# Designing an antibody Fv against a plasmid stabilization protein from Actinomycetes

Target sequence: MSYSVLFRHNAERDAERAQDWYSLHAPEQVDRFTDDLAATITSIRQSPYAFRVLRRDARRAALRIFPYLVWYRIHDELQVIEVLAVVHQRQEHERLQSHLD

Starting Fv, with each chain numbered sequentially: VH: EVQLQQSGAELVRPGASVKLSCTASGFTFTSRYLHWVKQRPEQGLEWIGRIYPSSGSTRYAPKFQDKATITADTSSNTAYLQLSSLTSEDTAVYYCTRNLSPWMNVMDYWGQGTTLTVSS VL: DIQMTQTTSSLSASLGDRVTISCRASQDVLFQLNWYQQKPDGTVKLLIYYATDLQSGVPSRFSGSGSGTDYSLTISNLEQEDIATYFCQQGLKRPLTFGGGTKVEIK

A model of the two together, with the target as the first chain:
């Protein structure tokens, strides 16, 4: 059985804001960003424990190409991966405080 | 409420071009991919392509690369599918649909469909 | 391109029956498998995404299962409103591709 993926509301907005930023500043990169994020979510779903715990029970996976990080939590009893945040690596500290609480 | 309102049925002659429209409401038009899907009777559904409206970035299935042009007008929240050099093979129902999330190739809302008939 | 096959093009069942619709992909789609319902009037709705996840507002009698190349949609208790054609779709790779559909009728 594979894990289901659930985006926390703020994490969904994080991803939308990133895509909107690329739409304004580097439109040719939007599809590449979306593909990179999708591949990262697929990797997390296939191997949820591949990334170590970094804060409490939250884990972090980096996108391959773009400077973004996906933070997530595993709920084994429900077989659910909860995506907590999608943040630019330069903004990690600020976003951690608001998203992990 | 999310709605995708498509333009009305079209009857056109072979060799012509047609432009179908899909007007969105109930969501932020610029934050979702819009897709076009073709359905012929007795045939399954065929994905034509998609557009990200704020950037205009498009992707097409190879089969439709030289047949279809997808555009969007963010001021009217409308996506368009233009089909060129029409033949009887283009007779179909055409759906516009939006993705559930940009990183998921999942189409959660569908327009009502537009019937295109190409007849001499 | 990833080929999607629904070998059963139509089936008849009685109200209350358990109905299972199969879908096979030509390669592993890593659970990126969605199910759509098309009513006779042409209305299309998402039922299941990521193989098993139920879309909001879809009755719990619908469920999805499978892995790798083999996936199924199950209607646990067929109702009159479930008369429709059901399509699977893979979302792993472009071009996105659909199965040929399975039409469900009441006998």
């Amino acid at each position: 059985m594979s894990y289901s993926v659930l985006f926390r509301h703020n994490a969904e907005r994080d991803a939308e804001r990133a895509q909107d930023w690329y739409s304004l500043h580097a439109p040719e990169q939007v599809d590449r960003f979306t593909d990179d994020l999708a591949a990262t979510i697929t990797s997390i779903r296939q191997s949820p424990y591949a990334f170590r715990v970094l804060r409490r029970d939250a884990r972090r996976a980096a996108l391959r190409i773009f400077p973004y990080l996906v933070w997530y939590r595993i709920h084994d009893e429900l077989q659910v991966i909860e995506v907590l945040a999608v943040v630019h690596q330069r903004q990690e500290h600020e976003r951690l405080q608001s998203h992990l609480d | 409420e999310v709605q995708l309102q498509q333009s009305g049925a079209e009857l056109v002659r072979p060799g012509a071009s047609v432009k179908l429209s899909c007007t969105a409401s109930g969501f932020t038009f610029t934050s979702r991919y819009l897709h076009w899907v073709k359905q012929r009777p007795e045939q399954g559904l065929e994905w034509i392509g998609r557009i990200y409206p704020s950037s205009g970035s498009t992707r097409y299935a190879p089969k439709f690369q030289d047949k279809a042009t997808i555009t969007a007008d963010t001021s009217s929240n409308t996506a368009y599918l233009q089909l060129s050099s029409l033949t009887s093979e283009d007779t179909a129902v055409y759906y516009c649909t939006r993705n559930l999330s940009p990183w998921m190739n999942v189409m959660d809302y569908w327009g009502q469909g537009t019937t295109l008939t190409v007849s001499s | 391109d990833i080929q999607m096959t629904q070998t059963t093009s139509s089936l008849s069942a009685s109200l209350g029956d358990r109905v299972t619709i199969s879908c096979r992909a030509s390669q592993d789609v890593l659970f990126q498998l969605n199910w759509y319902q098309q009513k006779p009037d042409g209305t299309v709705k998402l039922l299941i995404y990521y193989a098993t996840d139920l879309q909001s507002g879809v009755p719990s009698r619908f469920s999805g299962s499978g892995s790798g190349t083999d996936y199924s949609l199950t209607i646990s208790n067929l109702e009159q409103e479930d008369i429709a054609t059901y399509f699977c779709q893979q979302g792993l790779k472009r071009p996105l591709t659909f199965g040929g559909g399975t039409k469900v009728e009441i006998k």

All structures and effects on binding described here are computed predictions, not measurements.

## 1. Heavy P102D

Heavy P102, in CDR-H3, packs against target Q19. What happens when it becomes aspartate?

Prediction: The mutation is predicted to be deleterious. No reliable binding pose emerges, so the new contacts are unknown. A negative charge near target E16, or loss of the proline's rigidity, may be responsible.

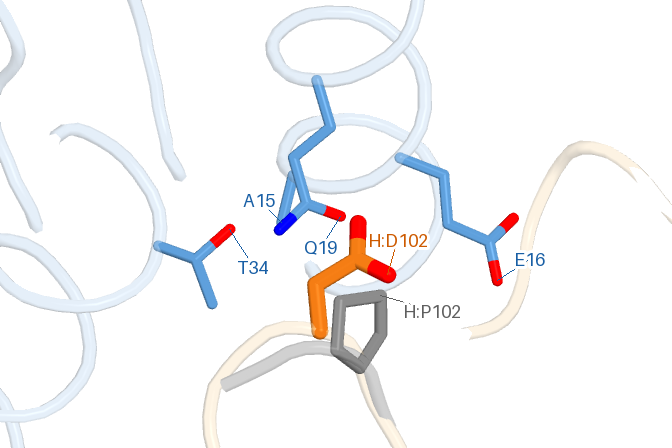
Heavy P102D laid onto the parent's pose near target A15, E16, Q19 and T34, with the old side chain gray, the new one orange and target residues blue. Here and below, any dashes link polar atoms that lie close in one sampled model; some don't hold up in repeat predictions, and the text doesn't count them.

## 2. Heavy S31G

Heavy S31, in CDR-H1, only grazes target D20. How does glycine fare here?

Prediction: This design is expected to be a weaker binder, and it cannot be placed on the target with confidence. So faint a contact hardly explains the loss; glycine may loosen the loop.

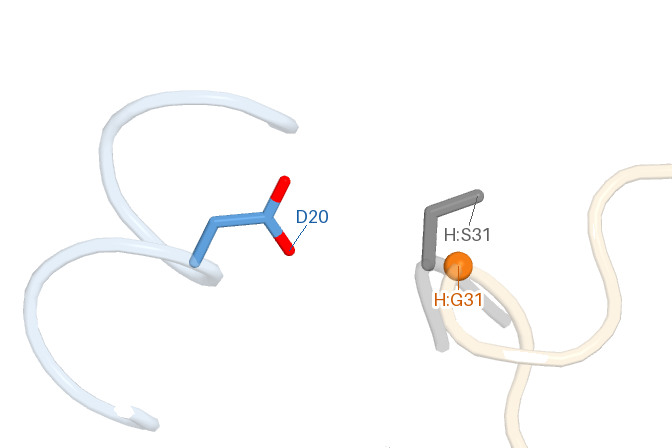
Heavy S31G beside target D20.

## 3. Heavy S55T

Heavy S55, in CDR-H2, rests against target S23 and P27. What does threonine's extra methyl group do?

Prediction: Predicted binding is weaker, and the pose is uncertain. A branched side chain may suit neither the available space nor the loop's shape.

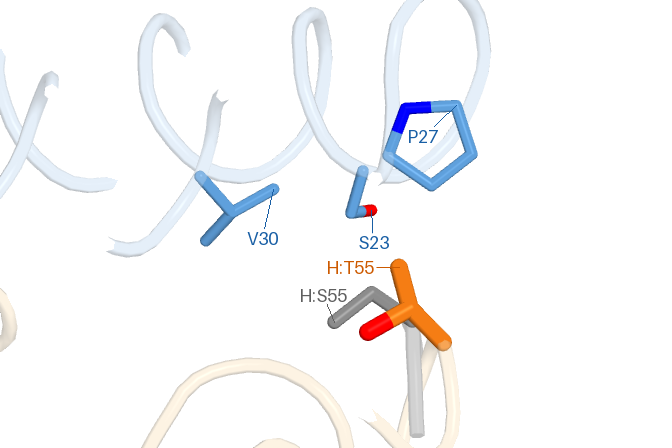
Heavy S55T with target S23, P27 and V30.

## 4. Heavy Y33F

Heavy Y33, in CDR-H1, hydrogen-bonds to target D31 and T34 and packs against T34. What follows from removing its hydroxyl?

Prediction: The mutation is predicted to be beneficial, and the parent sequence now carries it. Heavy F33 packs against target V30, which heavy Y52 leaves. Heavy P102 gains packing on target E16 and a backbone hydrogen bond to Q19. Light F31 moves from target S2 to Q46, and light Q32 loses its bond to target T42. Nonpolar contact with valine, along with this resettling, apparently outweighs the lost hydrogen bonds.

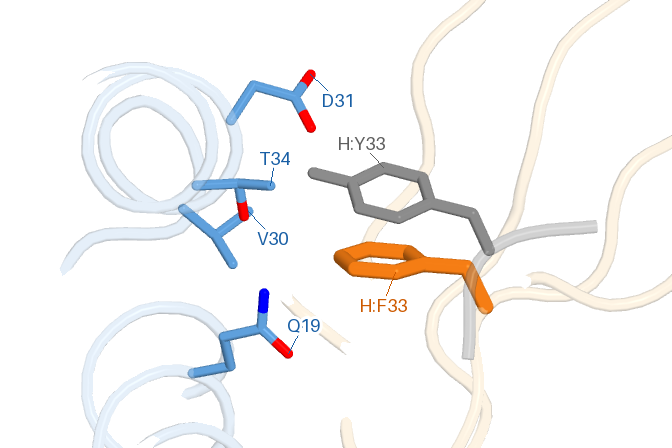
Heavy Y33F among target Q19, V30, D31 and T34.

## 5. Heavy P102L

Heavy P102 now packs against target E16 and Q19, with a backbone hydrogen bond to Q19. What is the effect of leucine?

Prediction: Predicted binding is far weaker, with no dependable pose. Since both acidic and hydrophobic replacements lose ground, proline's compact ring and constrained backbone are probably what matter.

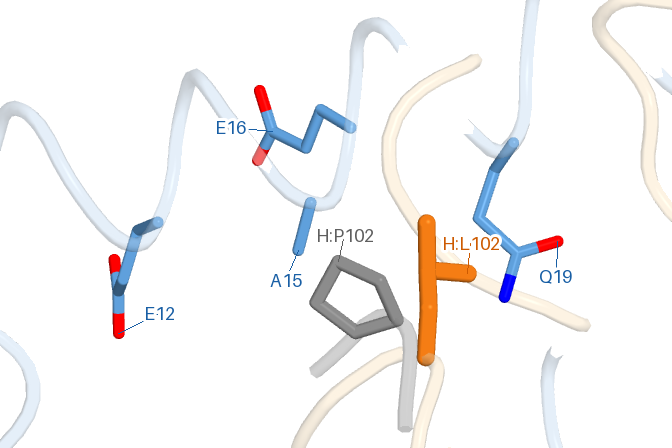
Heavy P102L near target E12, A15, E16 and Q19.

## 6. Heavy S55G

In the current parent, heavy S55 packs against target S23 and hydrogen-bonds to it, including its backbone. What happens without the side chain?

Prediction: The mutation is predicted to boost binding greatly and joins heavy Y33F in the parent sequence. Heavy G55 merely brushes target S23 and L24, but its neighbors engage: heavy S31 packs against target E16, heavy Y52 bonds to the E16 backbone, and heavy S54 bonds to target D20. Light Y50 loses a backbone bond to target R45. Glycine probably lets CDR-H2 settle more snugly against the helix.

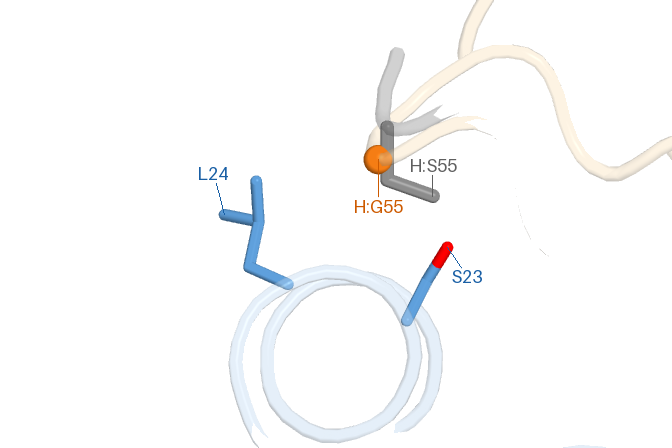
Heavy S55G beside target S23 and L24.

## 7. Heavy G55F

Heavy G55 makes only glancing contact with target S23 and L24. How does an aromatic ring compare?

Prediction: This design is expected to be a much weaker binder. Heavy F55 packs against target D20, S23 and L24, but heavy S54 loses its bonds to D20 and S23, and heavy S31 leaves target E16. As with threonine, added bulk seems to disturb the loop's fit.

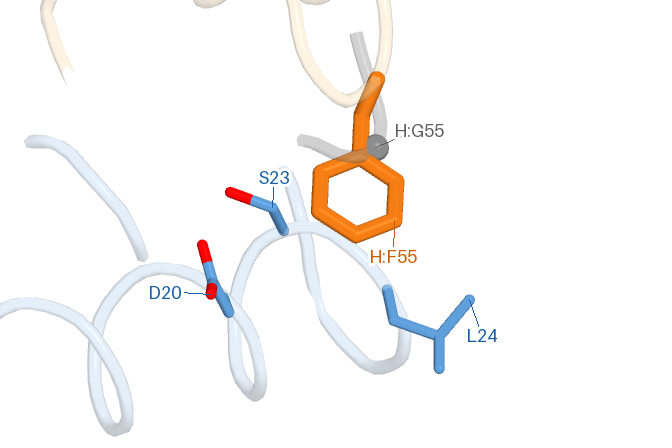
Heavy G55F with target D20, S23 and L24.

## 8. Heavy S54G

Heavy S54, in CDR-H2, hydrogen-bonds to target D20 and, through its backbone, to S23. What does a second glycine in this loop do?

Prediction: It is predicted to diminish binding. Heavy G54 only skims target D20, S23 and L24, while heavy G55 takes over the backbone bond to S23. Heavy W103 trades target E12 for I41. The likely cost is losing a polar side chain near D20, perhaps compounded by extra flexibility.

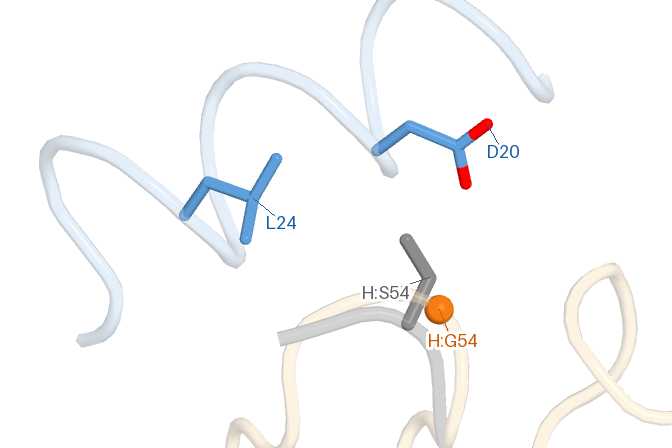
Heavy S54G near target D20 and L24.

## 9. Heavy S31R

Heavy S31 now packs against target E16. How does arginine fare beside this acidic residue?

Prediction: The mutation is predicted to be neutral, and the parent keeps serine. Heavy R31 packs against target E16 and R13, but forms no salt bridge and brings its positive charge close to that of R13. Repulsion may cancel the added packing.

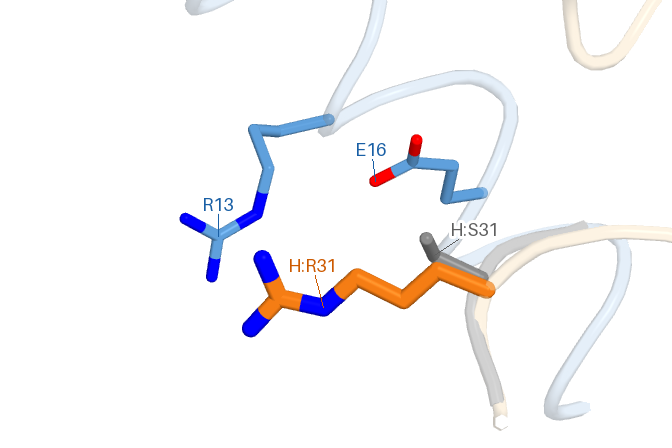
Heavy S31R with target R13 and E16.

## 10. Heavy W103L

Heavy W103, in CDR-H3, packs against target F7, E12 and L37. What changes with leucine?

Prediction: Predicted binding is weaker. Heavy L103 keeps those partners and adds target A15 and I41. Despite some gains elsewhere, heavy R32 loses its salt bridge to target E16, and heavy S54 its bond to D20. The broad indole may fill this largely hydrophobic patch better and hold the other loops in register.

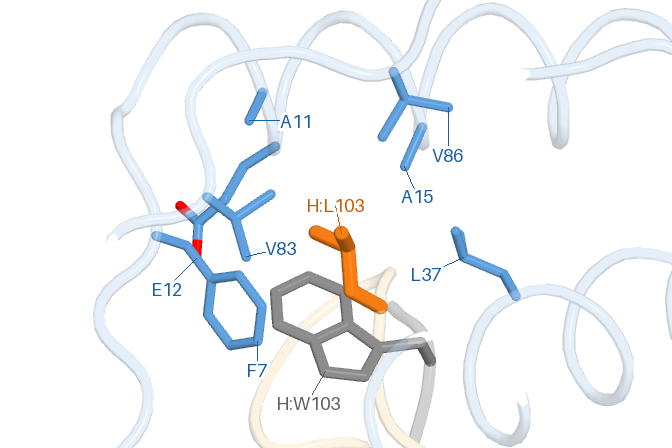
Heavy W103L among target F7, A11, E12, A15, L37, V83 and V86.

## 11. Heavy S57Y

Heavy S57, in CDR-H2, packs against target S23 and P27 and makes backbone-involving hydrogen bonds with both. What does tyrosine do here?

Prediction: The mutation is predicted to be deleterious. Heavy Y57 packs against target P27, V30 and D31 and bonds to D31. Serine's hydrogen bonds disappear, however, as does the one from heavy S54 to target D20. A small residue apparently anchors the loop better.

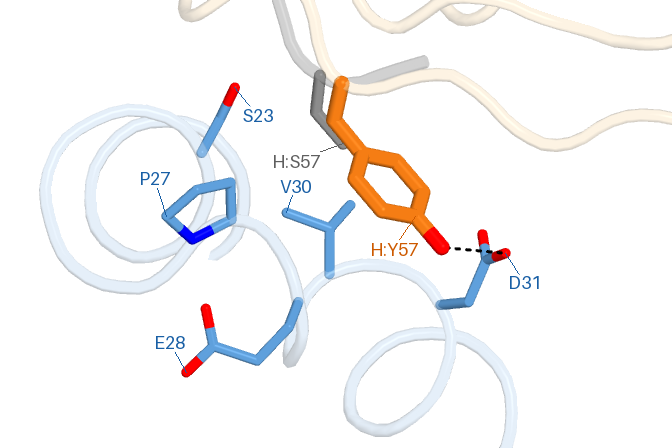
Heavy S57Y with target S23, P27, E28, V30 and D31.

## 12. Heavy S31L

Heavy S31 still rests against target E16. How does a hydrophobic replacement compare?

Prediction: This design is expected to be a weaker binder. Heavy L31 packs against target E16 and D20, but heavy Y52 loses its bond to D20 and heavy S57 detaches from target S23. With serine and arginine both ahead of glycine and leucine, this acidic surface seems to prefer a polar side chain.

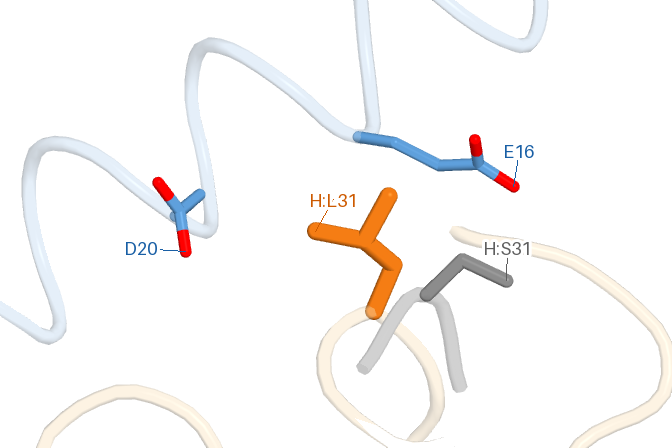
Heavy S31L beside target E16 and D20.

## 13. Heavy F33W

Heavy F33 packs against target V30. What is the effect of a larger ring system?

Prediction: It is predicted to diminish binding. Heavy W33 packs against target V30, D31 and T34 and bonds to T34, and heavy R50 gains a salt bridge to target D35. However, heavy R32 loses its salt bridge to target E16, and heavy Y52 loses its E16 backbone bond and D20 packing. Both tyrosine and tryptophan bond to T34 yet trail phenylalanine, suggesting that the smaller, nonpolar ring lets its neighbors sit better.

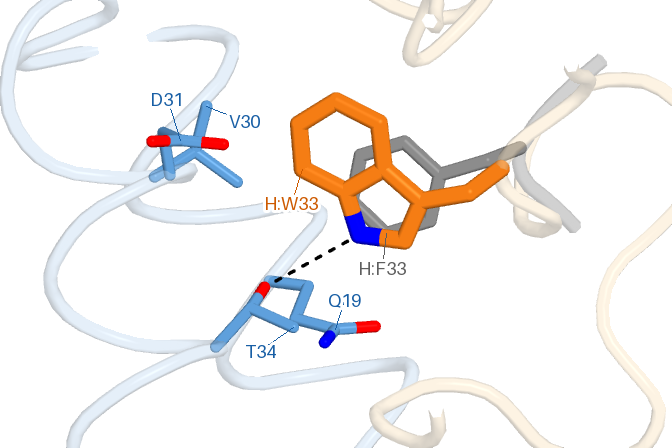
Heavy F33W among target Q19, V30, D31 and T34.

## 14. Light L30N

Light L30, in CDR-L1, packs against target T42 in the starting design but has no consistent partner in the current parent. What does asparagine do?

Prediction: Predicted binding is stronger, and the mutation enters the parent sequence. Light N30 hydrogen-bonds to target Q46. Light Q32 regains its bond to target T42, while light Y50 packs against T42 and bonds to Q46. An amide probably suits this polar stretch of helix and helps seat the light chain.

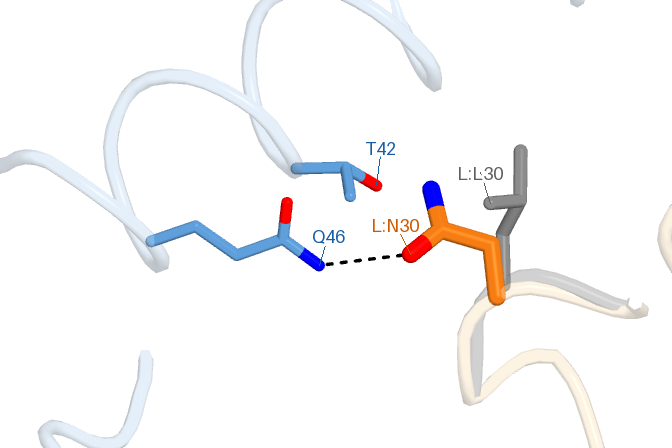
Light L30N with target T42 and Q46.

## 15. Heavy S54N

In this parent, heavy S54 makes a backbone hydrogen bond to target S23. How does asparagine compare?

Prediction: The mutation is predicted to be neutral, so serine stays. Heavy N54 keeps that bond and adds one to target D20, while heavy R32 loses its salt bridge to target E16. The gain and loss may offset each other.

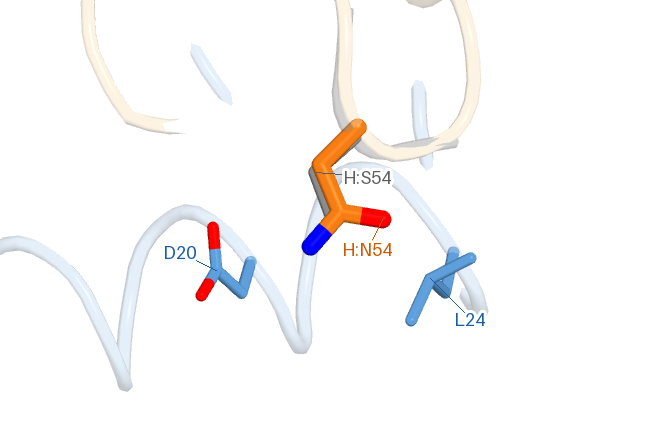
Heavy S54N near target D20 and L24.

## What this target wants from a binder

The best design combines heavy Y33F + heavy S55G + light L30N. Its modelled interface is confident, and its predicted binding is far stronger than that of the starting Fv.

Final Fv: VH: EVQLQQSGAELVRPGASVKLSCTASGFTFTSRFLHWVKQRPEQGLEWIGRIYPSGGSTRYAPKFQDKATITADTSSNTAYLQLSSLTSEDTAVYYCTRNLSPWMNVMDYWGQGTTLTVSS VL: DIQMTQTTSSLSASLGDRVTISCRASQDVNFQLNWYQQKPDGTVKLLIYYATDLQSGVPSRFSGSGSGTDYSLTISNLEQEDIATYFCQQGLKRPLTFGGGTKVEIK

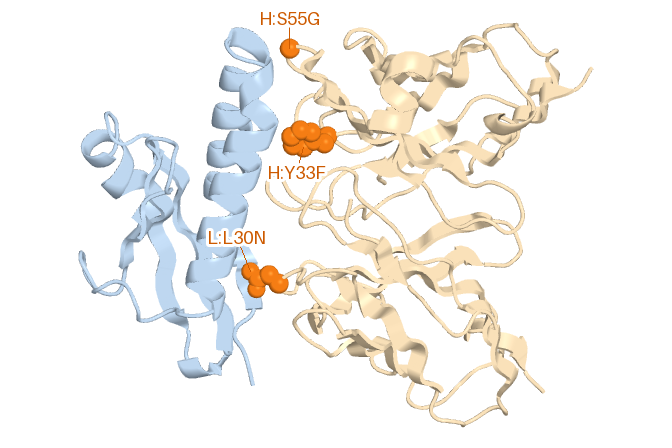
The final complex, with the target pale blue, the binder pale orange and side chains that differ from the start as orange spheres.

The predictions favor rings at the core: heavy F33 against target Q19 and V30, heavy P102 against E16 and Q19, and heavy W103 against F7, E12, L37 and A38. Around target E16, D20, S23 and P27, they favor glycine at heavy 55, small polar residues at heavy 54 and 57, and a polar side chain at heavy 31. On the light chain, they favor N30, which joins Q32 and Y50 in hydrogen bonding to target T42 and Q46.

Other modelled contacts are never tested by mutation. Heavy Y52 lies along target E16 to S23, and salt bridges join heavy R32 to target E16, heavy R50 and R59 to D31, light R94 to D31 and D35, and light D53 to R45.

The predictions argue against bulk at heavy 33, 55 and 57, glycine at heavy 31 or 54, leucine at heavy 31, 102 or 103, and aspartate at heavy 102. A side chain that touches more of the target can still lower predicted binding, apparently by costing its neighbors their contacts.